Reading the interface of a minibinder, mutation by mutation

The target is a DUF4232 domain-containing protein from Streptomyces.

Target sequence: MAIAAPVVPAAPAVAVPPPPCLTSDLALSWAPGGTAVAGGAEPGSSRTAVVDLRNAGSGTCLLDGFPKVALARGGTTESFENQQSVSHSAVTLEPGASARFTLTFRQGQPGEGGVIEPVTAIVTPPNNTASANMRWRWGPVAEQESGAPPRNFVGPVVAA

Starting binder sequence: SMPKMFRELFSPLSKKERQELKKEIEMEKAELEEQLDKLFAYDQANKNRATPEDLKEFFKTKDEIGYKVKILSKMLYVLESM

All structures and binding effects described here are inferred by computation, not observed in experiments.

What happens with K74I, which replaces a lysine in the binder's third helix with isoleucine?

Result: The candidate is predicted to bind far better than the start and becomes the best design so far. The lysine only grazes target E117, whereas the isoleucine rests against P110 and G111 in a target loop. Binder P3 and Y77 also gain contacts with that loop. A compact hydrophobic side chain probably suits this proline and glycine surface better than a flexible, charged one.

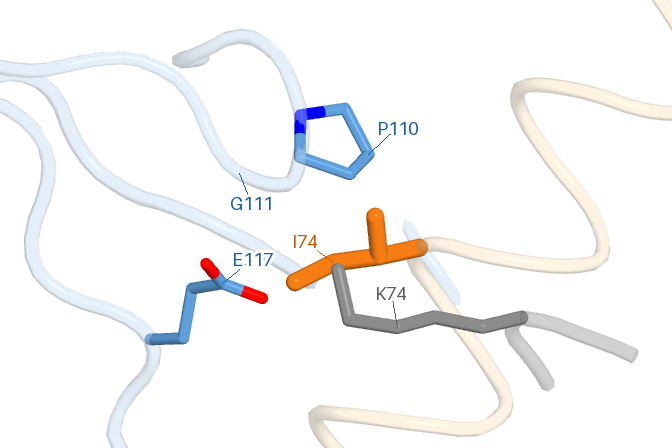
K74I beside target P110, G111 and E117, with the old side chain in gray, the new one in orange and target residues in blue. Only one of the repeated predictions is pictured each time, with dashes for its possible hydrogen bonds; the text follows the consensus of the predictions, so the two can differ.

How does the binder fare with P3I+G66Y, in its first and third helices?

Result: Predicted binding is greatly reduced, and neither mutation is kept. Y66 reaches target R73 and V119, but I3 loses the proline's contact with target G111, and binder I74 leaves the same loop. A ring in place of glycine may push the helix out of position, though the two mutations cannot be separated here.

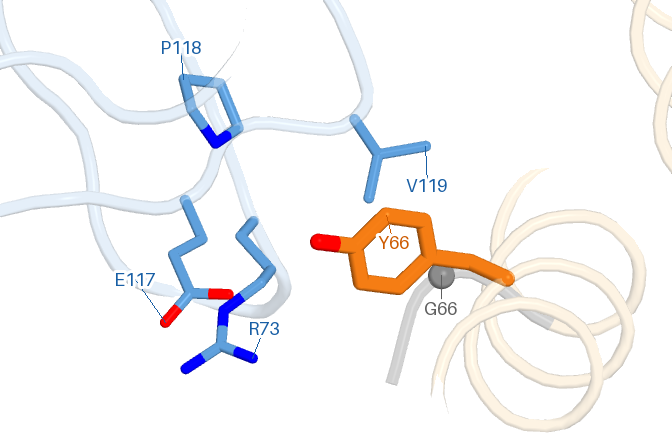
G66Y with target R73, E117, P118 and V119.

What about K70I+S73R, which removes one positive charge from the third helix and adds another?

Result: This candidate comes out ahead in the prediction, and both mutations join K74I. Binder K70 sits close to the target's R73, a like charge; isoleucine removes that pairing while still touching target E117. The binder's new R73 lies against target G39 and forms a salt bridge with E117, where serine hardly reached the target. Relief of repulsion, the added contacts or both could explain the gain.

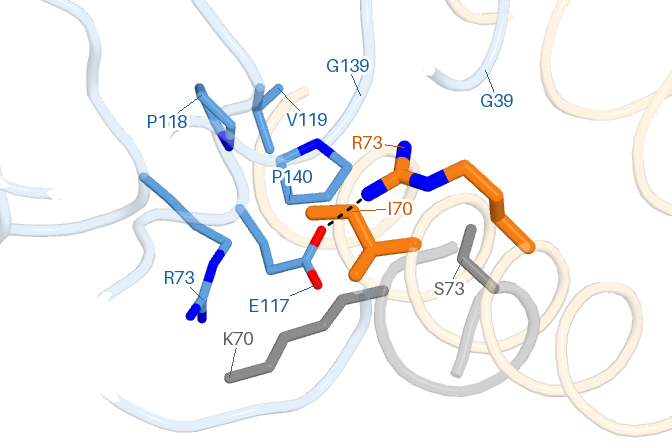
K70I+S73R among target residues including G39, R73 and E117.

What does R73L do, exchanging that binder arginine for leucine?

Result: Predicted binding is essentially unchanged, so arginine stays. Leucine keeps the contact with target G39 but cannot form the salt bridge to E117, which suggests that this bridge contributes little.

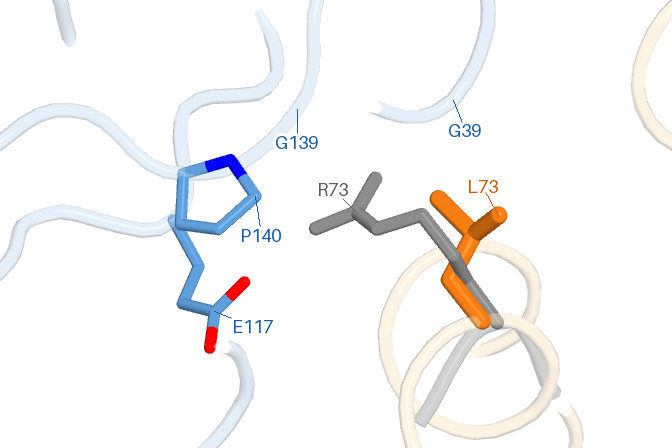
Binder R73L near target G39, E117, G139 and P140.

What follows from K62A, which shortens a lysine in the third helix to alanine?

Result: The candidate outperforms the best design so far in silico, and K62A is carried forward. The lysine's hydrogen bond to target T120 disappears, and alanine only brushes V119 and T120. Elsewhere, binder P3 gains target E112, while binder K47 gains A132 and a hydrogen bond to the T23 backbone. Confining a long, charged side chain may cost more than its hydrogen bond returns.

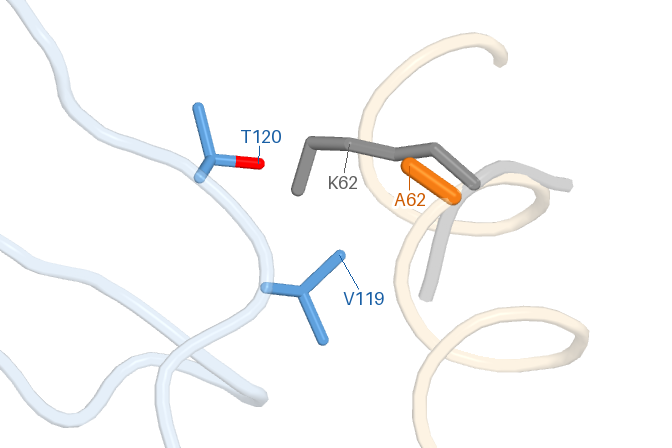
K62A next to target V119 and T120.

In the second helix, what is the effect of F40P?

Result: It is predicted to bind worse and is set aside. F40 lies across target strand residues T120, N133, M134 and R135, whereas proline makes no lasting contact. The hydrogen bond from binder D43 to target N133 also goes. Losing the aromatic surface is a likely cause, and proline, which lacks a backbone amide hydrogen, may also distort the helix.

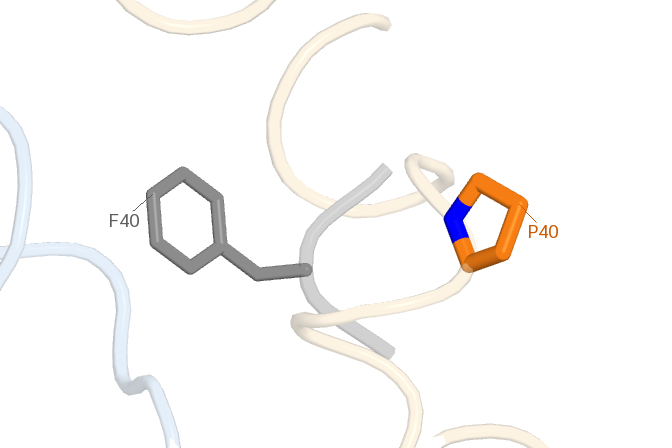
F40P, with the old binder laid onto the new pose and no target residue near enough to draw.

How do two tryptophans, Q44W+I74W, fare in the second and third helices?

Result: The pair comes out behind in the prediction and is dropped. W44 trades glutamine's hydrogen bond to the target's L28 backbone for one to L26. W74 touches target P110, G111 and E117 and hydrogen bonds to E117. Meanwhile, binder P3 and K47 lose target E112 and T23, respectively. The large rings may make local contacts at the expense of the wider fit, but neither can be blamed individually.

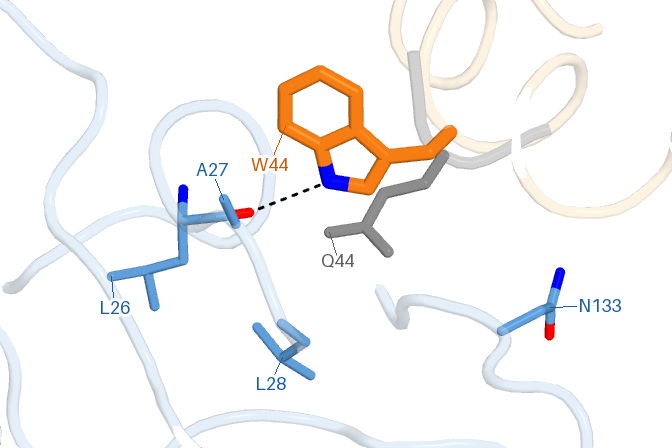
Q44W with target L26, A27, L28 and N133.

What happens when N48Y+R73K alters both a binder loop and the third helix?

Result: The candidate is about level with the best design so far in silico and is not adopted. Tyrosine, like asparagine, only skims target S24. K73 gives up the salt bridge to target E117 but still touches G39 and hydrogen bonds to its backbone. Again, the bridge appears dispensable.

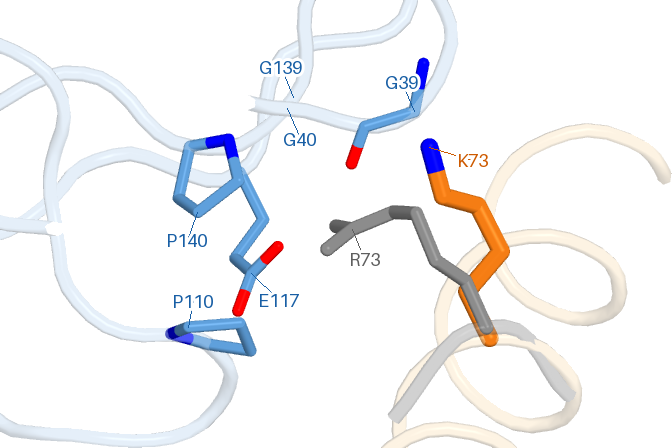
Binder R73K among target residues including G39, G40 and E117.

What does G66F do on its own in the third helix?

Result: It underperforms in silico, so glycine remains. Glycine scarcely meets target V119, while phenylalanine presses against target R73, E117, P118 and V119. However, binder P3 loses target G111 and E112, and binder Y67 loses target R73. Both candidates with a ring at position 66 shed contacts with the G111 loop, suggesting that a small residue here lets the binder sit close.

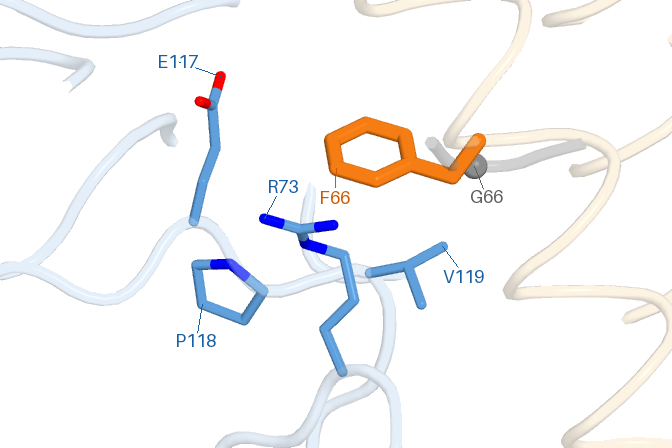
G66F beside target R73, E117, P118 and V119.

And what of P3L, near the start of the first helix?

Result: Predicted binding stays about the same, and proline is retained. Leucine still meets target G111 but not E112, and binder I74 loses its contact with G111. Proline thus seems optional, which makes G66Y the likelier cause of the earlier P3I+G66Y result, although leucine is an imperfect stand-in for isoleucine.

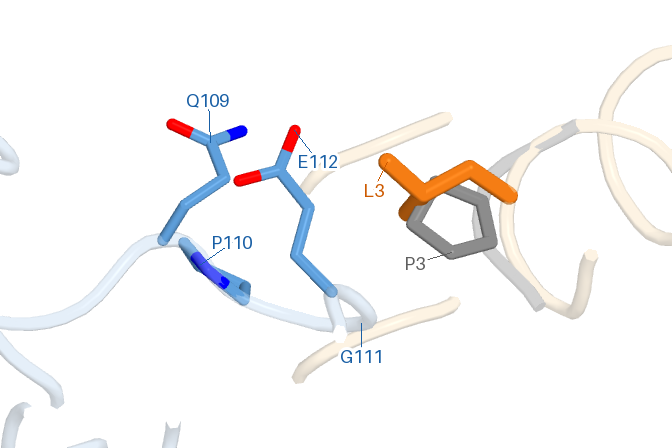
P3L with target Q109, P110, G111 and E112.

What comes of K47R, a swap of positive side chains in the loop after the second helix?

Result: The prediction shows no real difference, and lysine stays. K47 hydrogen bonds to the backbone of target T23 and L26 and touches T23, S24 and A132. Arginine merely grazes target S131 and N133. The contacts do not explain why giving up those interactions costs so little.

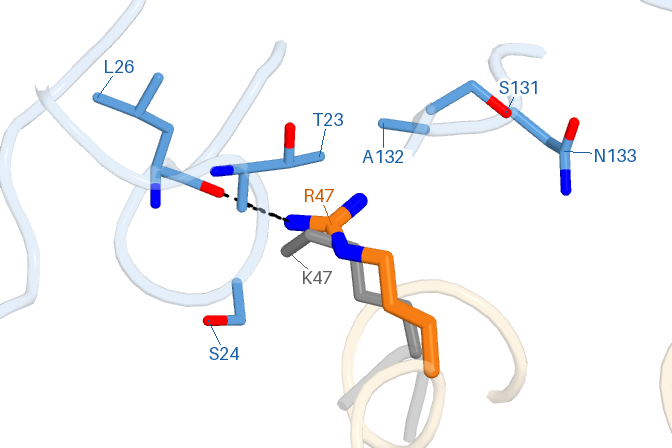
K47R near target T23, S24, L26, S131, A132 and N133.

How does D63N, which removes a negative charge from the third helix, compare?

Result: It is predicted to bind about as well and is not carried forward. Asparagine preserves the hydrogen bond to the target's G74 backbone, although both it and binder Y67 lose contact with target R73. Size and hydrogen bonding may matter more than charge at this position.

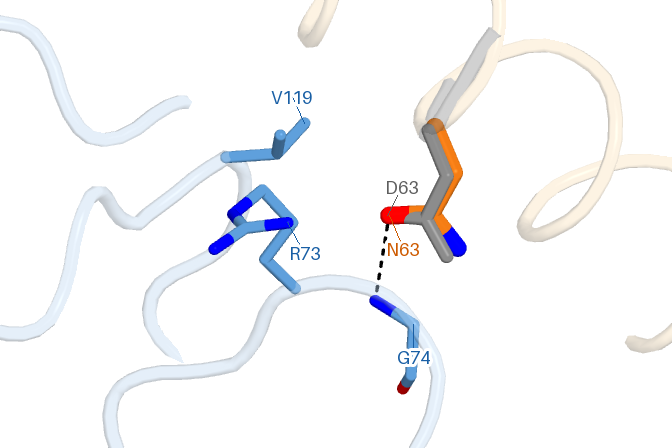
D63N beside target R73, G74 and V119.

What happens with F40L+F59Q, replacing phenylalanines in the second and third helices?

Result: Predicted binding is reduced, so both phenylalanines stay. L40 holds on to target N133, M134 and R135 but loses T120. F59 covers target T120, I122 and N133, whereas glutamine finds no stable contact. These strands seem to favor broad hydrophobic side chains, though each mutation's share of the loss is unknown.

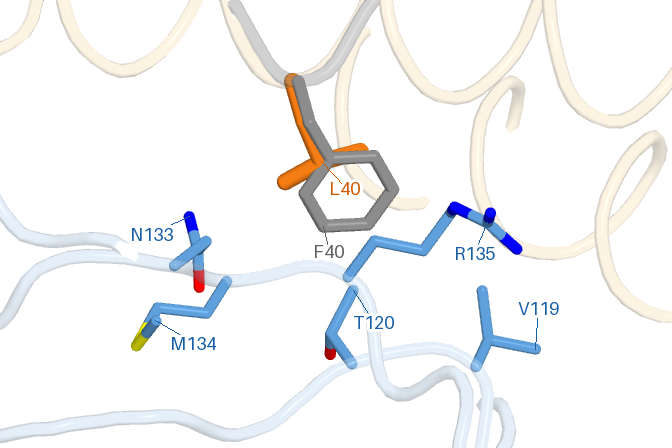
F40L with target V119, T120, N133, M134 and R135.

What if two binder acids become amides, in E33Q+D63N?

Result: The candidate falls far behind in the prediction and is discarded. It cannot be placed reliably on the target, so its contacts are unknown. Before the change, E33 in the second helix forms a salt bridge with target R135. Since D63N alone makes little difference, the likely cause is losing the charge at position 33, either by itself or together with that at 63.

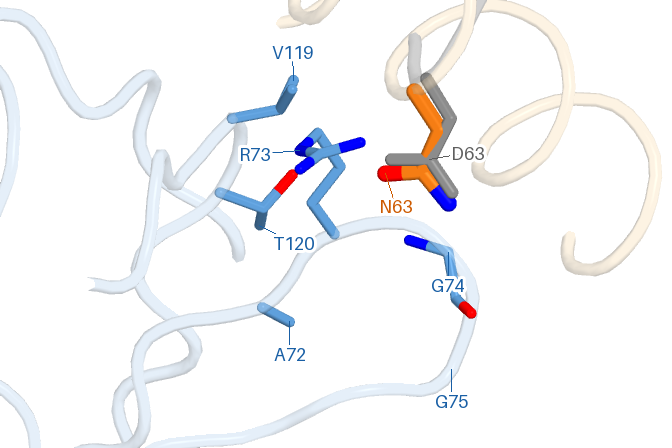
D63N near target R73, G74 and V119, with the candidate laid onto the earlier design's pose.

How does E33D+L55V fare, shortening side chains in the second and third helices?

Result: Predicted binding is roughly unchanged, and the best design so far stands. D33 keeps the salt bridge with target R135 and adds a backbone hydrogen bond to it. V55 loses only the leucine's marginal contact with target N133. This fits the idea that charge matters more than length at position 33.

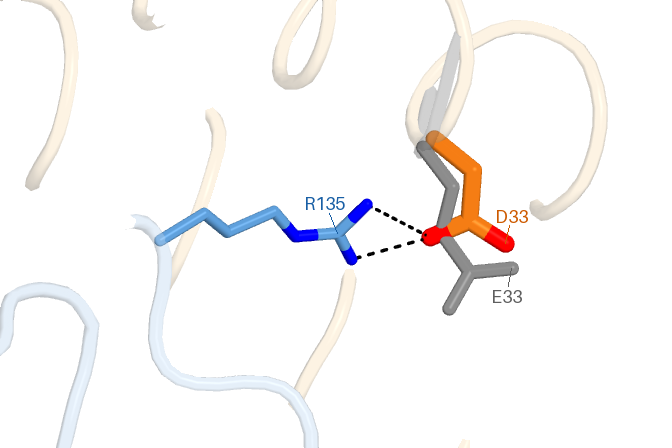
E33D and target R135.

What does D63Y do, putting an aromatic ring in place of aspartate in the third helix?

Result: It is predicted to bind far worse and is not kept. Aspartate touches target R73 and hydrogen bonds to the G74 backbone, but the tyrosine candidate has no dependable pose to compare. Because asparagine alone is tolerated, bulk is a more plausible cause than lost charge.

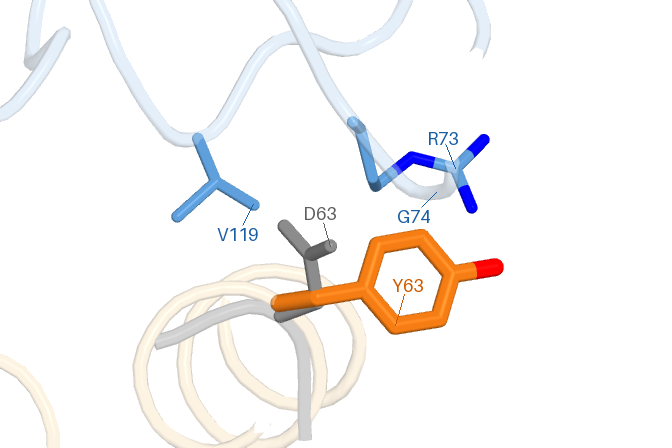
D63Y near target R73, G74 and V119, with the candidate laid onto the earlier design's pose.

The best design overall carries K62A+K70I+S73R+K74I and is predicted to bind far better than the start, with a confidently modelled interface.

Final binder sequence: SMPKMFRELFSPLSKKERQELKKEIEMEKAELEEQLDKLFAYDQANKNRATPEDLKEFFKTADEIGYKVIILRIMLYVLESM

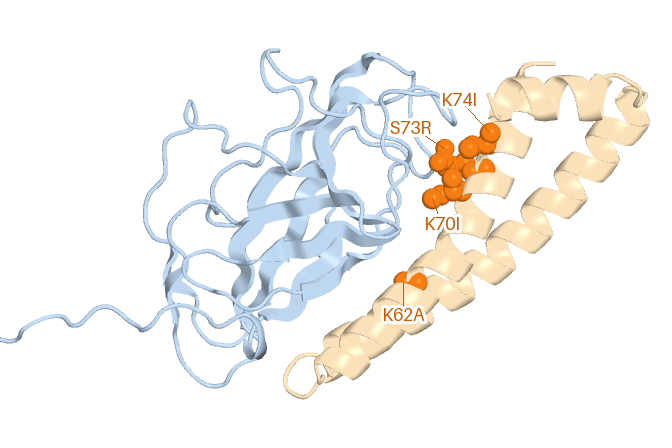
The whole final complex, with the target in pale blue, the binder in pale orange and side chains that differ from the start as orange spheres.

The predictions favor a binder that covers the target's strands around T120, I122 and N133 to R135 with broad hydrophobic side chains, here F40 and F59. Beside them, they favor an acid at binder position 33, either glutamate or aspartate, facing target R135. Binder D37 also pairs with target R135 and R137, and binder D43 hydrogen bonds to N133, although neither is varied here. Binder Q44 adds a hydrogen bond to the target's L28 backbone.

Along the binder's third helix, the predictions favor a compact hydrophobic residue at 74 for the target's P110 and G111 loop, alanine over lysine at 62, and glycine over an aromatic ring at 66. Position 63 suits a small polar side chain that can hydrogen bond to the target's G74 backbone. Isoleucine at 70 and arginine at 73 are favored as a pair, though leucine or lysine does about as well at 73. Binder positions 3, 47, 48 and 55 also allow some variation.

The changes to avoid, by these predictions, are proline at 40, replacing both phenylalanines, bulky rings at 63 or 66, tryptophans at 44 and 74 together, and neutralizing 33 and 63 together. A positive charge close to the target's R73 is probably unhelpful too. A larger side chain that touches more of the target can still lower predicted binding, so each mutation is best judged across the whole interface.